The target is shikimate kinase from Anthocerotibacteraceae, an enzyme of the pathway that supplies aromatic amino acids. The site spans several helices and a neighbouring strand.

Target sequence: MLKNSNVYLIGMMGAGKTAVGRLLARRLGYQFFDTDTVMKQATGQTITQLFAQGEASFRALETQVLQQLAPYPRLVVATGGGIVLARENWAQLHSGLVVWLDAPVDLLWQRVSPDIEARPLAQAGLEHFTQMFNQRVSLYRQADVIIDGAGSVEEVCIRTLQGIQERIEQDRPYIEEHLGR

Starting minibinder, 63 residues: QVSYKDLIAAYIKFHIRHGGDNDVSEKEWKKFRKKALKKFSGDDDDFDDEDDEDDDALFELLQ

Computed backbone of the complex, before any changes:
Amino acid sequence: MLKNSNVYLIGMMGAGKTAVGRLLARRLGYQFFDTDTVMKQATGQTITQLFAQGEASFRALETQVLQQLAPYPRLVVATGGGIVLARENWAQLHSGLVVWLDAPVDLLWQRVSPDIEARPLAQAGLEHFTQMFNQRVSLYRQADVIIDGAGSVEEVCIRTLQGIQERIEQDRPYIEEHLGR
Amino acid sequence: QVSYKDLIAAYIKFHIRHGGDNDVSEKEWKKFRKKALKKFSGDDDDFDDEDDEDDDALFELLQ
């Protein structure tokens, strides 16, 4: 069992983090947050508007959201695709369990292209989107659990639950040895 | 002036209290955010007292 640890979903835009994260939270009895939703609803601005004020200020706001969520227990947090870029975010991410929802670039693009006006980093087209993915993939691989994000939301959620359970069982001997049982 | 950092803190605390029904919580959050921003600007004549605990929590976060 997760022992109340937060679950952070990372991955490119279009990976299904929000839909899978919401269902995962219901299955775990956890609360759900999406870092982009927190920024939008708290500030009253769109993601495009926030990003237009400067990428550096947008990333700083993202870091603030993560820092303020992390002290609460039993959260599933869907994060923005660029959350992995700021080094300081990894301290907060690794306070919980990090799950990468991985999907082929073509599938990711198919999912984001109908809503491209809401996604400022996707507006430069498929070639730029693919380059952005390739630049981030090594950071995504630092996740604790890597899940194939292809298929239905329910299928991906089941894989995620199974992957989390397998990871916890791999860590069980260390926990028993170092926690004074 | 209310900072984005403070609004984020208020949003998170509000939704933790409500237990995760996002559709209901977002409507109530928008109501309280509007009310709190009016109160901060000096326009605080408000006749709706139905959720005073949430109002007080949001107001304290925006102080």
């Amino acid at each position: 069992m997760l022992k109340n640890s937060n679950v952070y979903l990372i991955g490119m835009m279009g990976a299904g983090k929000t839909a899978v994260g919401r269902l995962l939270a219901r299955r775990l009895g956890y609360q759900f947050f999406d870092t982009d939703t927190v920024m939008k609803q708290a500030t009253g601005q769109t993601i495009t508007q926030l990003f237009a004020q400067g990428e550096a200020s947008f990333r700083a706001l993202e870091t603030q959201v993560l820092q303020q969520l992390a002290p609460y227990p039993r959260l599933v947090v869907a994060t923005g695709g660029g959350i992995v870029l700021a080094r300081e975010n990894w301290a907060q991410l690794h306070s919980g369990l990090v799950v990468w929802l991985d999907a082929p670039v073509d599938l990711l693009w198919q999912r984001v292209s109908p809503d491209i006006e809401a996604r400022p980093l996707a507006q430069a087209g498929l070639e730029h989107f693919t380059q952005m993915f390739n630049q981030r993939v090594s950071l995504y691989r630092q996740a604790d659990v890597i899940i194939d994000g292809a298929g239905s939301v329910e299928e991906v959620c089941i894989r995620t639950l199974q992957g989390i359970q397998e990871r916890i069982e791999q860590d069980r001997p260390y926990i028993e040895e170092h926690l004074g049982r | 002036q209310v900072s984005y950092k403070d609004l984020i803190a208020a949003y998170i605390k509000f939704h933790i209290r409500h237990g995760g029904d996002n559709d209901v919580s977002e409507k109530e959050w928008k109501k309280f955010r509007k009310k709190a921003l009016k109160k901060f600007s000096g326009d605080d004549d408000d006749f709706d007292d139905e959720d005073d605990e949430d109002d007080d929590a949001l107001f304290e976060l925006l102080q």

The binder's first helix lays Y4, L7, I8, Y11, I12, H15 and I16 across a largely hydrophobic surface that includes target F33, V38, A42, L61, V65 and Y72. From its second helix, W29 and R33 hydrogen-bond to the target backbone at Q41 to T43. All structures here, and all verdicts on whether a mutation helps, harms or preserves binding, are computed rather than measured.

## Candidate 1: D21E

When D21E is applied, predicted binding strengthens, making this the best design so far. In the binder's loop, D21 has no steady contact. E21 packs against target F32, F33 and T37, pairs backbones with F32 and hydrogen-bonds to the backbone of D34. The extra methylene plausibly supplies the reach. Binder G20 and N22 also gain bonds to target Q31 and R22 respectively, although binder H15 loses its bond to Q31.

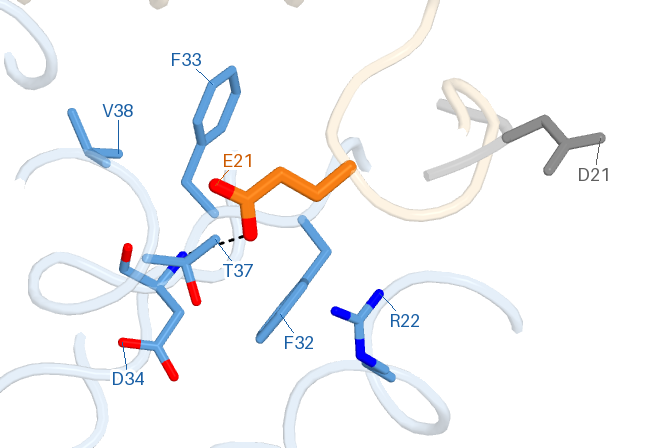
D21E near target F32, F33, D34 and T37 (blue), with the old side chain (gray) overlaid on the new pose and side chain (orange). These views use one predicted model apiece and draw its polar contacts as dashes; the text counts only contacts that most of the models share.

## Candidate 2: W29Q, R33Y

If W29Q and R33Y are introduced, the predicted verdict is severe impairment, and both are dropped. Binder Q29 only grazes target Q41, while Y33 rests on target G44. The second helix loses its hydrogen bonds to the target backbone, a likely cause that cannot be assigned to either mutation alone.

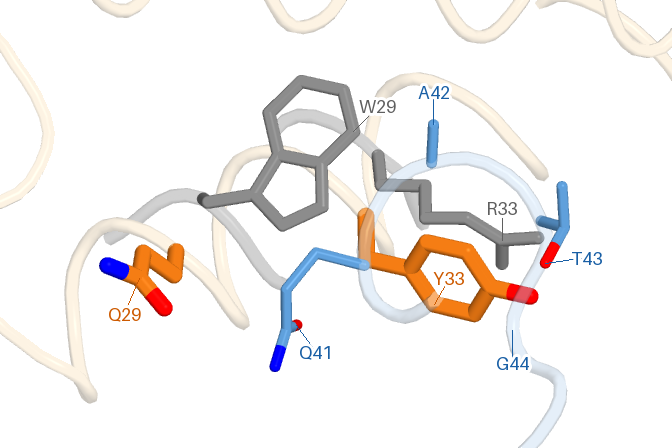
W29Q and R33Y beside target Q41, A42, T43 and G44.

## Candidate 3: K5M, G20A

The K5M and G20A variant is expected to associate less readily than the best design so far, and is set aside. Binder M5 still touches target Q64 but loses the bond to Q68. In the loop, A20 loses its bond to target Q31, and E21 separates from target F32.

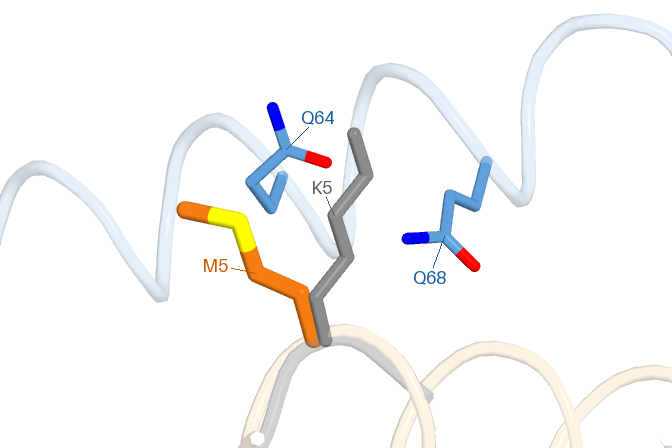
K5M beside target Q64 and Q68.

## Candidate 4: G20A

For G20A alone, the computed binding outlook is negative, so glycine stays. Binder A20 leaves target Q31, and E21 loses its bonds to target F32 and D34. Glycine allows backbone shapes that are difficult for other residues, and this loop may need one to lie against the strand.

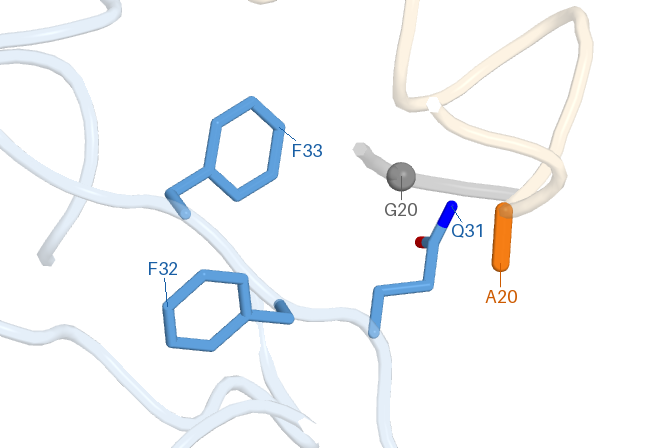
G20A near target Q31, F32 and F33.

## Candidate 5: I8V, E26G

When I8V and E26G are applied, predicted binding stays about the same, and neither is kept. The smaller binder V8 loses target L61 but retains V38 and V65, while binder G26 gives up target Q41. The lost contacts appear dispensable, at least in this pairing.

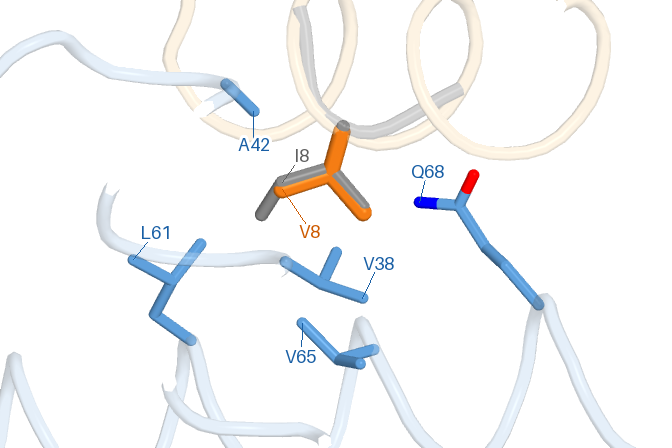
I8V among target V38, A42, L61, V65 and Q68.

## Candidate 6: G20W, W29I

If G20W and W29I are introduced, modelled binding is greatly impaired, and the pair is discarded. Binder W20 scarcely reaches target Q31. I29 still packs against target Q41, but has no indole NH to donate to its backbone. Lost loop flexibility and lost hydrogen bonds may both contribute.

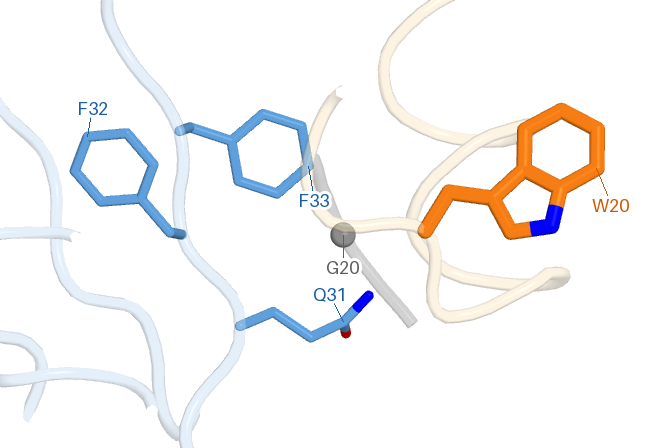
G20W near target Q31, F32 and F33.

## Candidate 7: E21Y

The E21Y variant is predicted to associate less readily, so glutamate remains. Binder Y21 keeps none of the contacts with target F32, F33, D34 and T37, and neighbouring N22 loses its bond to the backbone of target R22. A bulky ring apparently cannot settle where the slender glutamate does.

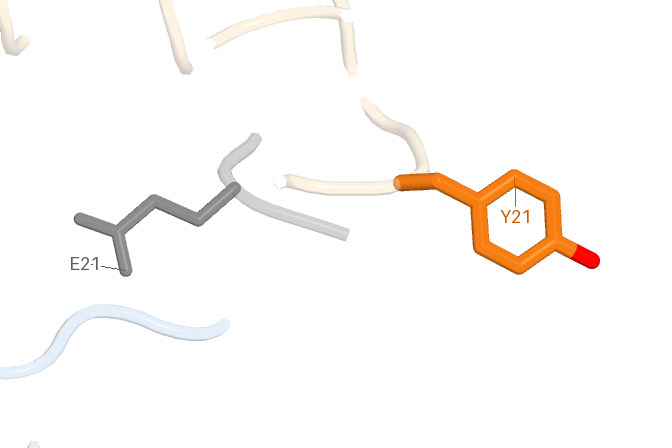
E21Y with the old binder laid onto the new pose and no target residue close enough to draw.

## Candidate 8: N22Q, W29H

For N22Q with W29H, the computed outlook is strongly negative, and neither carries forward. Binder N22 bonds to target R22 and packs against R22 and R26, whereas the longer Q22 only brushes them. Binder H29 loses tryptophan's hold on target Q41. Both mutations retain hydrogen-bonding groups, which suggests that geometry matters too.

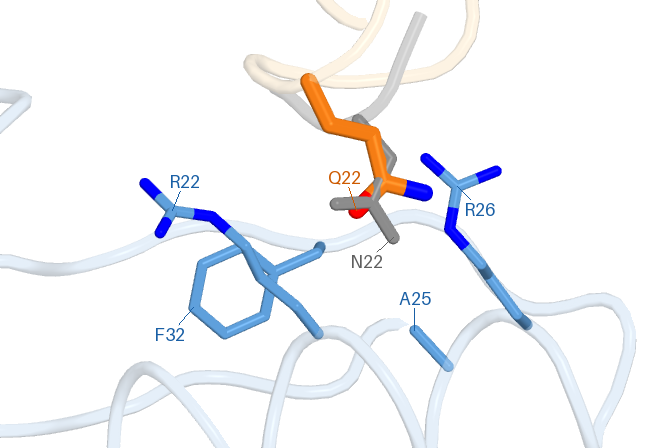
N22Q near target R22, A25, R26 and F32.

## Candidate 9: I12A, I16P

When I12A and I16P are applied, predicted binding weakens sharply, so both isoleucines stay. Binder I12 normally packs against target V38, Q68, L69 and Y72, and I16 against target F33 and Y72. The variant cannot be placed reliably, so its contacts are unknown. Alanine removes hydrophobic bulk and proline tends to disrupt helices, and either could be responsible.

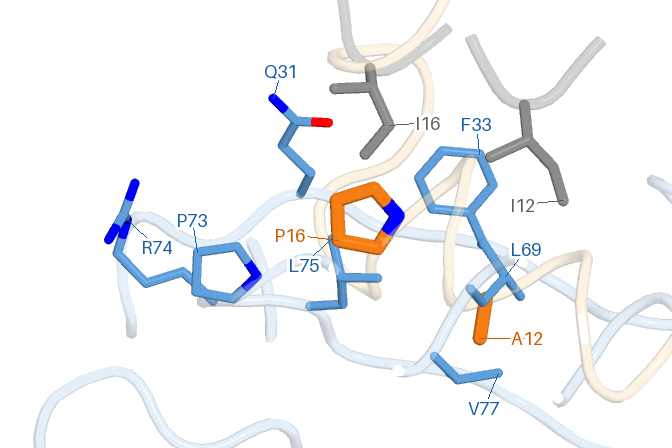
I12A and I16P laid onto the earlier design's pose, near target Q31, F33, L69 and L75.

## Candidate 10: R33K

If R33K is introduced, the predicted verdict is little change, and arginine is retained. Binder R33 bonds to the backbone of target Q41, A42 and T43, while lysine bonds only to A42. A flexible, positively charged donor may be enough at this helix end, where carbonyls tend to be exposed.

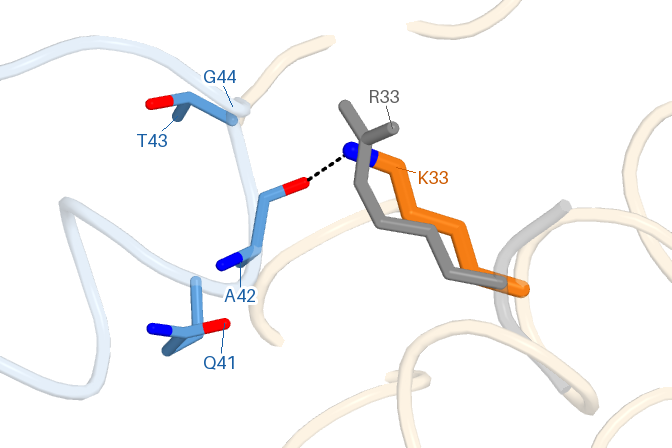
R33K beside target Q41, A42, T43 and G44.

## Candidate 11: K5A, L61I

The K5A and L61I variant is expected to associate about as readily as the best design so far, and is not adopted. Binder A5 largely withdraws from target Q64 and Q68, suggesting that lysine contributes little. Binder position 61, in the third helix, has no steady target contact either way.

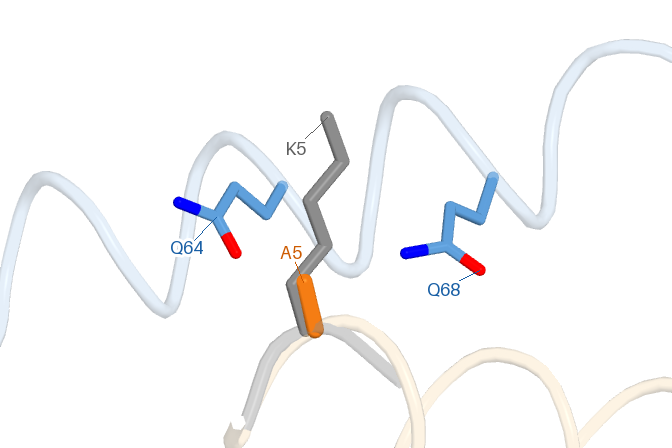
K5A beside target Q64 and Q68.

## Candidate 12: Y4L, A9V

For Y4L with A9V, the modelled outlook is negative, and both are dropped. Binder L4 retains target T43 and L61 but loses L50. V9 packs against target Q68, while the backbone bonds from binder positions 5 and 9 to that glutamine disappear. Valine may crowd it, but the two mutations are not tested separately.

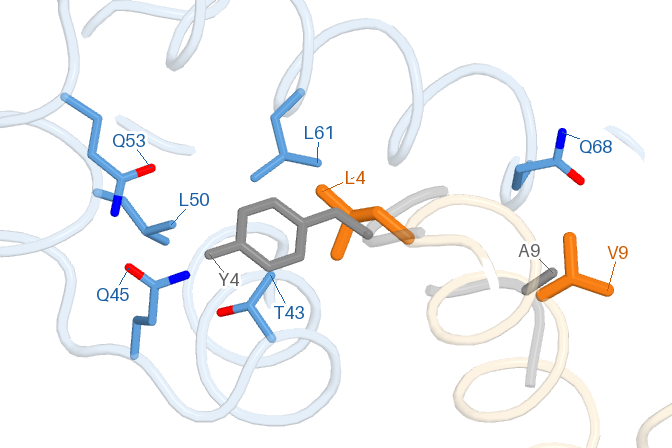
Y4L and A9V near target T43, L50, L61 and Q68.

## Candidate 13: E21K

When E21K is applied, predicted binding weakens, and glutamate again stays. Binder K21 loses the contacts with target F32, F33, D34 and T37. Since aspartate, tyrosine and lysine all fail to engage, the position seems to need both glutamate's length and its hydrogen-bond-accepting carboxylate.

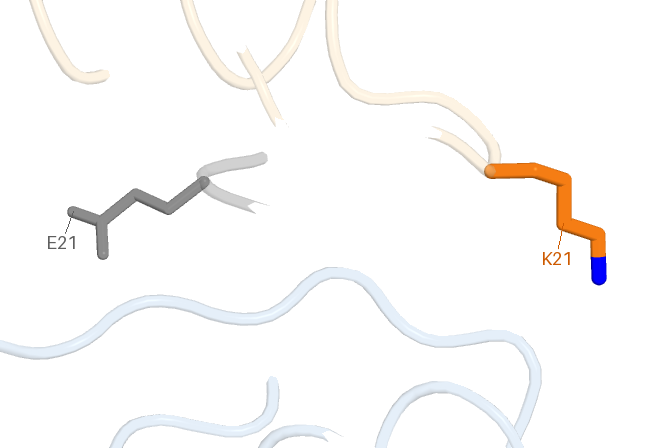
E21K with the old binder overlaid on the new pose and no target residue near enough to show.

## Candidate 14: H15V, E26L

If H15V and E26L are introduced, the predicted verdict is improvement, and this becomes the best design so far. Binder V15 packs against target F33 and L26 against target Q41, as their predecessors do. Elsewhere, binder Y4 trades target L50 for a bond to Q45, binder I8 and I12 gain target Q68 and F33 respectively, and binder Y11 loses target A42. Nonpolar side chains may seat the helices better, though neither mutation can be credited alone.

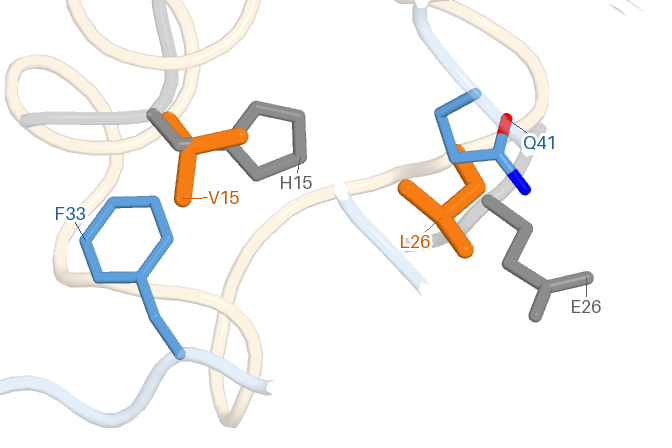
H15V and E26L beside target F33 and Q41.

## Candidate 15: S3L, K5S

The S3L and K5S variant is predicted to associate about as readily as the best design so far, and is not kept. Binder position 3 has no steady contact before or after. S5 retains the contacts with target Q64 and Q68 and adds a bond from its backbone to Q64, without evident benefit.

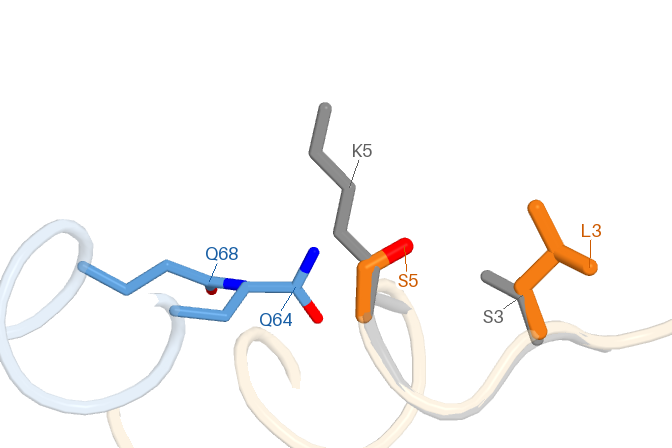
S3L and K5S, shown with target Q64 and Q68.

## Candidate 16: R33Y

For R33Y alone, the computed outlook is negative, so arginine stays. Binder Y33 bonds to the backbone of target T43 but loses Q41 and A42. Lysine also loses bonds here yet is tolerated, so positive charge or flexibility probably matters more than keeping every bond.

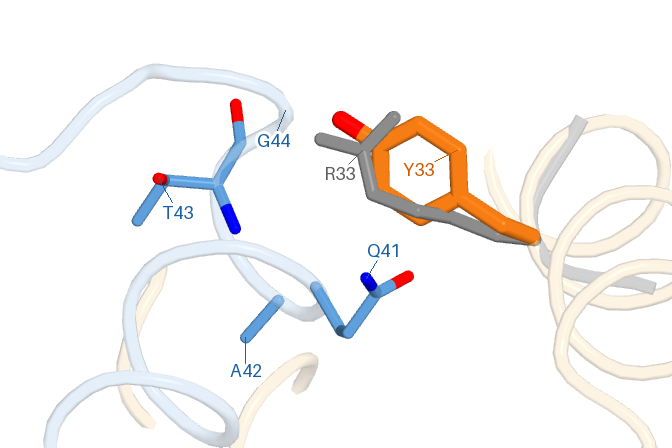
R33Y beside target Q41, A42, T43 and G44.

## What this target wants

The best design overall is candidate 14, which carries H15V, D21E and E26L. It is predicted to bind far better than the start, with a confidently modelled interface.

Final sequence: QVSYKDLIAAYIKFVIRHGGENDVSLKEWKKFRKKALKKFSGDDDDFDDEDDEDDDALFELLQ

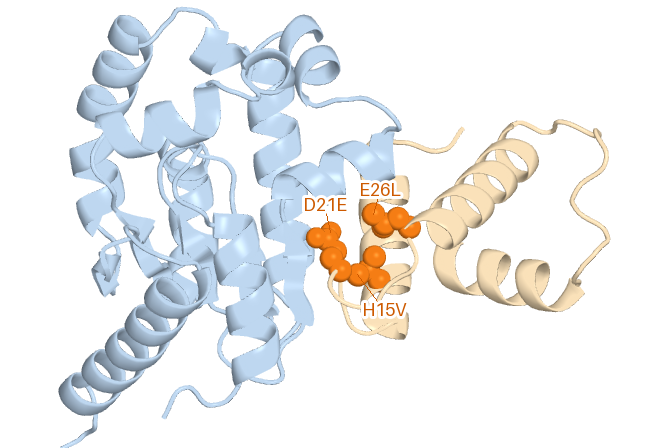
The final complex, with the target pale blue, the binder pale orange and side chains that differ from the start as orange spheres.

The predictions favor a hydrophobic first-helix face, with binder Y4, L7, I8, Y11, I12 and I16 covering the surface around target F33, V38, A42, L61 and Y72. They also favor nonpolar binder V15 and L26 as a pair. In the binder's loop, they prefer glycine at 20, glutamate at 21 against the target strand, and asparagine at 22 against target R22 and R26. Binder D23 adds a salt bridge to target R26, though its value is untested. On the second helix, they favor tryptophan at 29 and arginine or lysine at 33, bonding to the target backbone at Q41 to T43.

Binder position 5 appears tolerant of small residues. The predictions argue against adding a side chain at 20, replacing E21 or placing tyrosine at 33. On the evidence of paired mutations only, they also disfavor replacing W29 or N22, combining Y4L with A9V, and combining I12A with I16P.